Biochemist: The target is protein PufQ from Cereibacter sphaeroides: MSDHAVNTPVHAARAHGHRAPRAEFYVYFAVILLGAFPVAFVSWIVSTIRHRRLPKRGPFASAWFDAKAITPLIFRA

The starting minibinder is: SAEMKKRFIAIAQKLANKLDGIIADAEDIADPNDKEAQRHLDDAKKTLAEAKKDLEEAKASPSDDPEPALKVVEKLHKVAGHIFAVAVIVLHN

In silico complex, binder last:
Amino acid sequence: MSDHAVNTPVHAARAHGHRAPRAEFYVYFAVILLGAFPVAFVSWIVSTIRHRRLPKRGPFASAWFDAKAITPLIFRA
Amino acid sequence: SAEMKKRFIAIAQKLANKLDGIIADAEDIADPNDKEAQRHLDDAKKTLAEAKKDLEEAKASPSDDPEPALKVVEKLHKVAGHIFAVAVIVLHN
């Protein structure tokens, strides 16, 4: 096959960029979901348990309810 | 892209800082005599330290590849998993 210039997206040097808009979007979305939400969830659970033993961490509880809307703001920068 | 890498690094740094505080809180609620909870705390600390090291390497890299920062976030997820296990153990006790 000598025609290597036009119809070979797979051969184009691991051209993940060819699907970059969709793949990059999914990576973005996955990173945000994988990182921010589980961390906030675990923070909330641990803070809730501490309330039964120690003074509250009210900013964490308040931030938990607000934080679930924060992720969209990251894409602005 | 360089901007994407920069954003992933910022996210990873923020999560790592939060997890430091959450680990301290989890140590507070965990029974120091509960070997399973203490093992999860140790694993959380070790994994977080590895993630922080990987994060610094990603910052220093001249590459615009965001995948190293994504790998850091995956490790931070493992840290959260260990902390969740501690919370489950404490609630069960």

Structural biologist: All structures and binding outcomes here are computed, with nothing measured.

Biochemist: Round 1 makes E3R/A10L/I11L/K14L in the binder's helix 1. The start has no reliable placement to read contacts from. What happens?

Structural biologist: It ranks far better and becomes the template. R3 forms a salt bridge with target E24. L10 meets target I70 and I74, L11 sits against target I32, G35, A36 and I70, and L14 touches target D66 and I70. Leucines probably suit this largely nonpolar surface while arginine complements the acid, but the four changes share the credit.

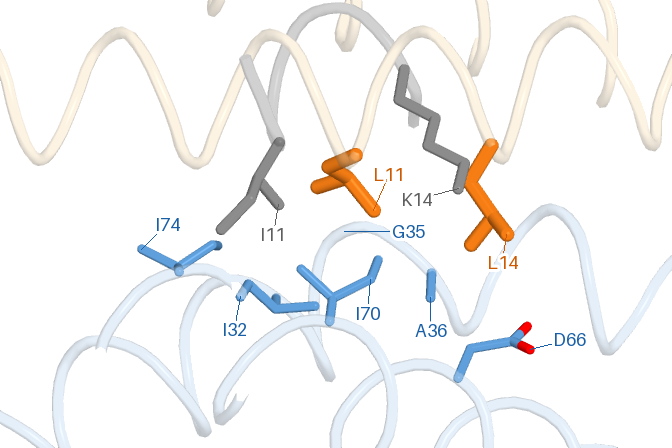
Binder changes I11L/K14L near target I32, A36, D66 and I70, with old side chains gray, new ones orange and target residues blue. Here and below, any dashes link polar atoms that lie close in one sampled model; the text goes by what most predictions agree on, which may be fewer bonds.

Biochemist: Round 2 is L19N/I22H/I29A/A80H. In helix 1, L19 touches target V39, I22 target S43, and I29 target I49 and R50. In helix 3, A80 grazes target P38, V39 and V42.

Structural biologist: This ranks far worse, with no dependable binding mode. Adding polar groups and shortening a side chain probably erodes the nonpolar packing.

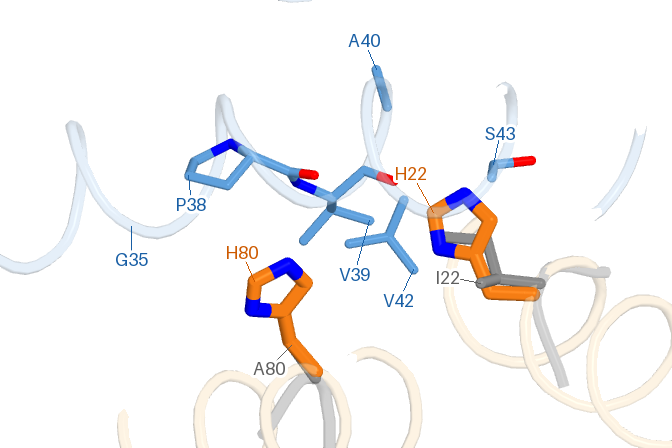
A80H/I22H beside target P38, V39, V42 and S43.

Biochemist: What about K6W/L19I/D28Q in round 3? K6 brushes target I74 and A77, L19 meets target V39, and D28 pairs with target R50.

Structural biologist: The ranking is about the same, so the template stays. W6 finds no lasting partner, I19 still covers target V39, and Q28 touches target R50 without the salt bridge. Binder R7 gains hydrogen bonds to the target backbone at L73 and I74, perhaps offsetting that loss and some packing lost elsewhere.

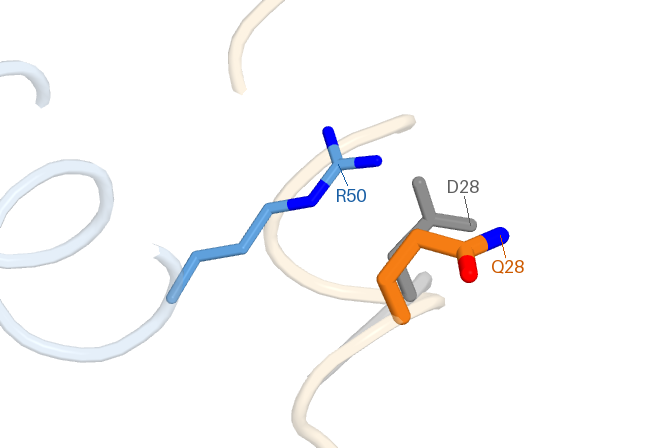
D28Q beside target R50.

Biochemist: Round 4 tries L14K/D65N/A85P/V88F. L14 lies against target D66 and I70. The binder's loop residue D65 and helix 3 residues A85 and V88 have no consistent target contact.

Structural biologist: It ranks far worse and cannot be placed reliably. Lysine may cover target I70 poorly, and proline could disrupt helix 3 without ever touching the target.

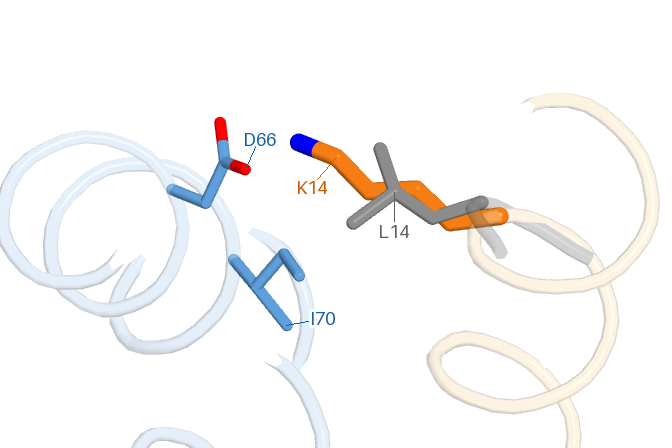
L14K beside target D66 and I70.

Biochemist: Round 5 is R3F/L11Y/L14F/I22R. R3 pairs with target E24, L11 and L14 flank target I70, and I22 meets target S43.

Structural biologist: The result is far worse, leaving no trustworthy contacts. Phenylalanine cannot keep the salt bridge, and tyrosine may be too bulky where binder position 11 approaches target G35 and A36.

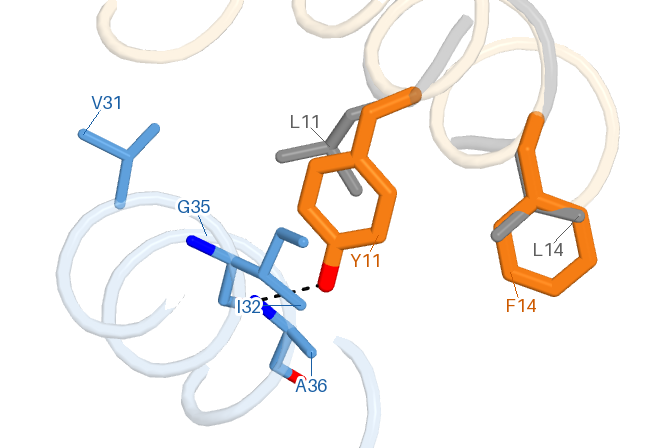
L11Y/L14F with target V31, I32, G35 and A36.

Biochemist: And M4Y/L11T/A80F/L91V in round 6? M4 rests on target Y28, L11 on the patch around target G35, and L91 on target I49. A80 skims target P38, V39 and V42.

Structural biologist: That set ranks far worse, and its placement is uncertain. Threonine offers less nonpolar surface than leucine, while phenylalanine may crowd the space beside helix 3.

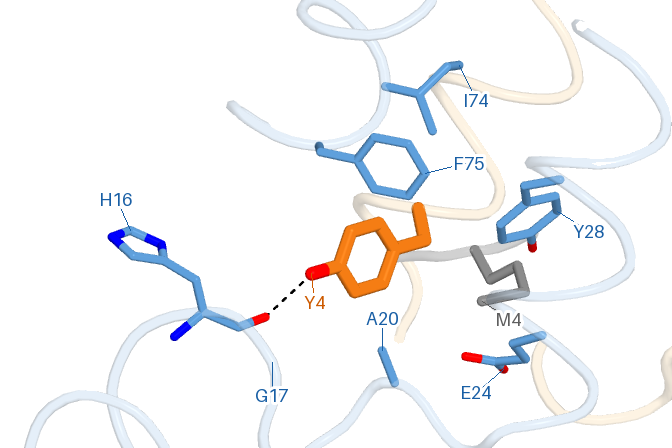
M4Y with target E24, Y28, I74 and F75.

Biochemist: Round 7 brings L10A/L15P/G21D/D25E. L10 covers target I70 and I74, L15 covers target A36 and V39, and D25 pairs with target R50. G21 has no regular partner.

Structural biologist: It comes out far worse, without a convincing complex. Proline lacks the backbone NH that a helix uses for hydrogen bonding, so it probably distorts helix 1, while alanine gives up packing surface.

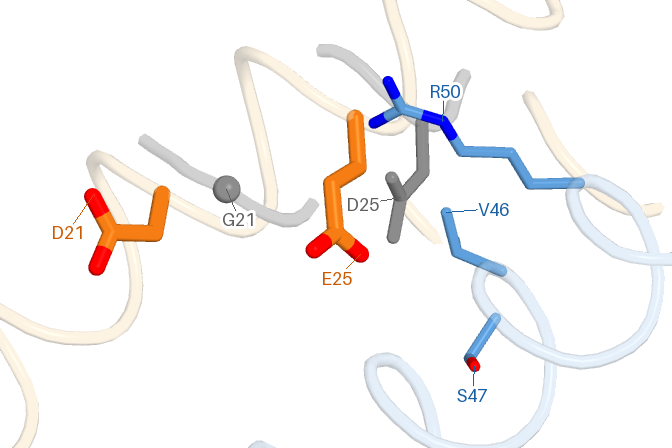
D25E/G21D near target V46, S47 and R50.

Biochemist: Round 8 is R3E/L11I/A49D. R3 pairs with target E24, and L11 touches target I32, G35, A36 and I70. Binder A49, in helix 2, makes no stable contact.

Structural biologist: This ranks far worse, and no clear arrangement emerges. Glutamate would be expected to repel target E24. Isoleucine branches closer to the backbone than leucine and may fit less well, although neither effect is isolated.

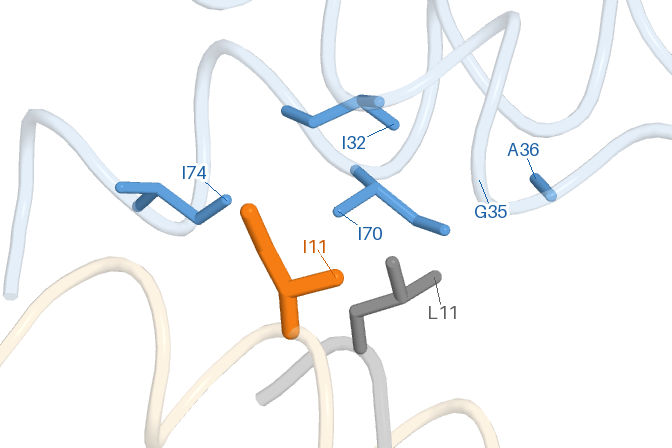
L11I among target I32, G35, A36 and I70.

Biochemist: How does L14K/I22V/D25E/H77E fare in round 9? L14 meets target D66 and I70, I22 target S43, and D25 target R50. H77, in helix 3, touches target P38 and hydrogen-bonds to the backbone of target G35.

Structural biologist: It ranks worse, and the binder shifts. K14 loses steady contact, and E77 touches target L34 and P38 without the hydrogen bond. V22 meets target S43 and V46, and E25 keeps the salt bridge. The binder's N-terminus gains contacts around target E24, but L11 leaves target I32, G35 and A36, suggesting that the central losses matter more.

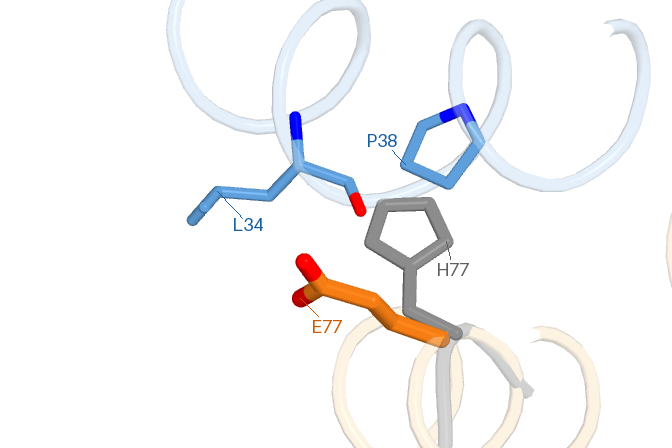
H77E beside target L34 and P38.

Biochemist: Round 10 combines F8L/I22V/H77E. F8 leans on target V31, I22 on target S43, and H77 on target G35 and P38.

Structural biologist: Far worse than the template, with no reliable placement. Glutamate normally cannot donate a hydrogen bond as histidine can, and shrinking binder F8 may compound that loss.

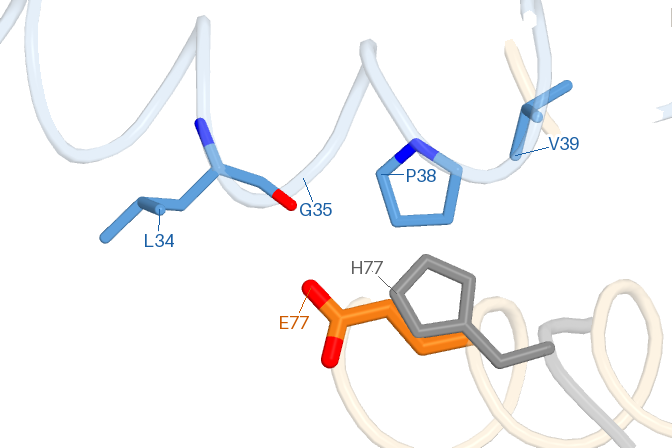
H77E with target L34, G35, P38 and V39.

Biochemist: Round 11 is K6A/I22Q/D25M/D28E. K6 lightly touches target I74 and A77, I22 meets target S43, and both aspartates form salt bridges with target R50.

Structural biologist: The variant ranks far worse, its contacts too uncertain to read. Removing an acid near target R50 and making binder position 22 polar are both plausible causes.

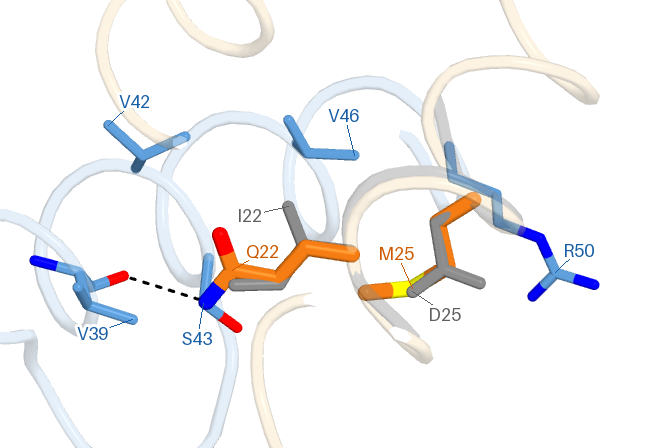
I22Q/D25M near target S43, V46 and R50.

Biochemist: Round 12 makes R7Q/K18R/I29M. R7 lies against target Y28, I74 and F75, K18 pairs with target D66, and I29 touches target I49 and R50.

Structural biologist: This ranks far better and becomes the template. Q7 nestles among target Y28, V31, I32 and I74, R18 keeps the salt bridge, and M29 adds target V46. Binder R3 and K6 now pack against target I74, and K6 hydrogen-bonds to the backbone of target L73. The smaller, neutral glutamine may let this end of helix 1 settle closer, though it is not tested alone.

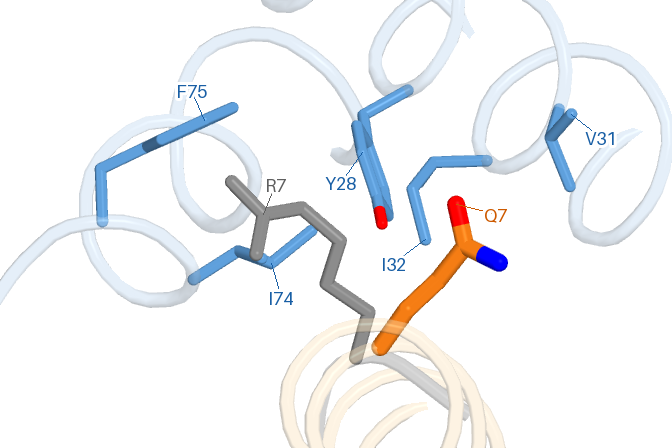
R7Q among target Y28, V31, I32, I74 and F75.

Biochemist: Round 13 tries R3Y/L14N/R18K/D28Y. R3, R18 and D28 form salt bridges with target E24, D66 and R50, respectively, and L14 touches target D66 and I70.

Structural biologist: Against the new template, it ranks far worse. Y3 contacts target Y28, F75 and A77, binder Y28 touches target R50, and N14 retains only target I70. K18 still pairs with target D66, so the likelier costs are two lost salt bridges and a polar residue replacing leucine.

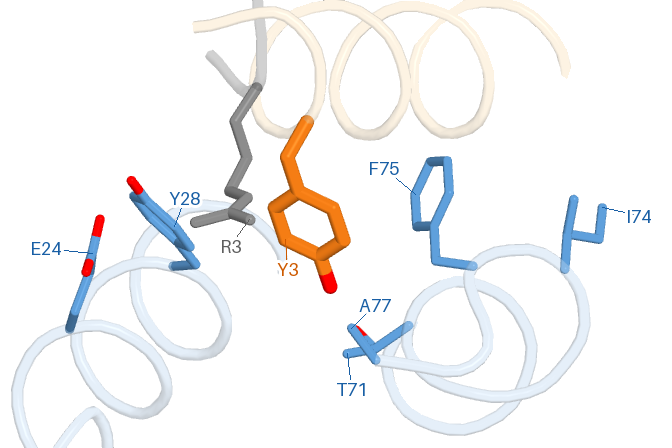
R3Y near target E24, Y28, F75 and A77.

Biochemist: Round 14 is R3E/Q7R/L11I. R3 pairs with target E24 and, like Q7, touches target Y28 and I74. L11 covers target I32, G35 and A36.

Structural biologist: The ranking is far worse, with no credible binding mode. R3E/L11I also appears in round 8, which strengthens the suspicion of charge repulsion or poor shape fit without separating them.

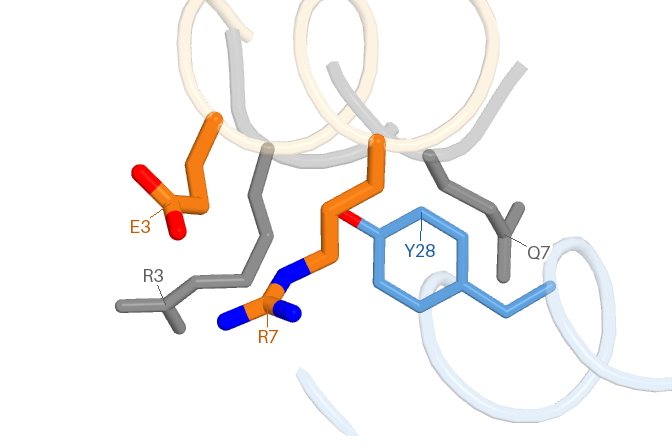
R3E/Q7R with target Y28.

Biochemist: What of R18Y/M29Y/A80T/I83L in round 15? R18 pairs with target D66, and M29 touches target V46, I49 and R50. I83 rests on target V42, which A80 only grazes.

Structural biologist: It ranks far worse, and the complex is unresolved. Tyrosine cannot replace the charge at binder position 18, and the other changes may crowd the surface around target V42 and V46.

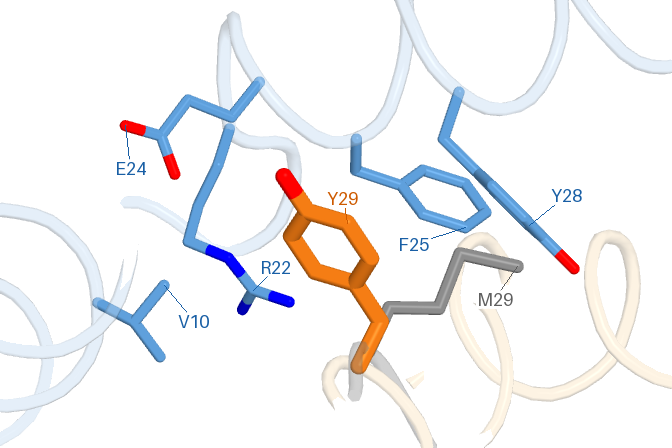
M29Y with target R22, E24, F25 and Y28.

Biochemist: Round 16 is R18K/A26V/M29I/L91A. R18 pairs with target D66, A26 just reaches target V46, M29 spans target V46, I49 and R50, and L91 touches target I49.

Structural biologist: This ranks slightly better and is carried forward. K18 keeps the salt bridge, V26 packs against target V46, I29 retains target I49 and R50, and A91 only brushes target I49. Valine may take over the packing that methionine supplied, but the contacts do not clearly explain the small gain.

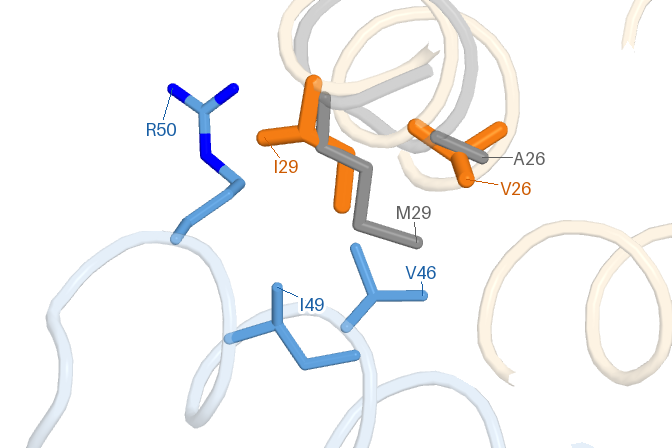
M29I/A26V beside target V46, I49 and R50.

Biochemist: Which design ranks best overall?

Structural biologist: The round 16 design, which ranks far better than the start and has a confidently predicted interface. It carries E3R/R7Q/A10L/I11L/K14L/A26V/L91A: SARMKKQFILLAQLLANKLDGIIADVEDIADPNDKEAQRHLDDAKKTLAEAKKDLEEAKASPSDDPEPALKVVEKLHKVAGHIFAVAVIVAHN

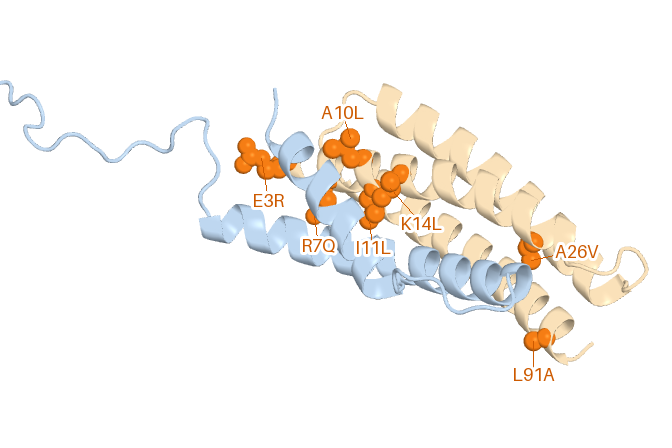
The whole complex, with the target pale blue, the binder pale orange and side chains that differ from the start as orange spheres.

Biochemist: So what does this target want from a binder?

Structural biologist: The predictions favor a long nonpolar face on helix 1. Leucines at binder positions 10, 11, 14 and 15 cover the target around I32, A36, V39, I70 and I74. Binder M4, F8 and neutral Q7 extend that face one way, and aliphatic side chains at 19, 22, 26 and 29 extend it the other.

Complementary charges border it: arginine at binder position 3 for target E24, lysine or arginine at 18 for target D66, and aspartates at 25 and 28 near target R50, although 28 tolerates glutamine. From helix 3, binder H77 hydrogen-bonds to target G35, while I83 and F84 cover target F41, V42 and I45.

The predictions disfavor prolines within helices, acids at binder positions 3 and 77, polar replacements at 11, 14, 19 and 22, and side chains larger than alanine at 80. Because the changes come in groups, each single-position preference remains an inference.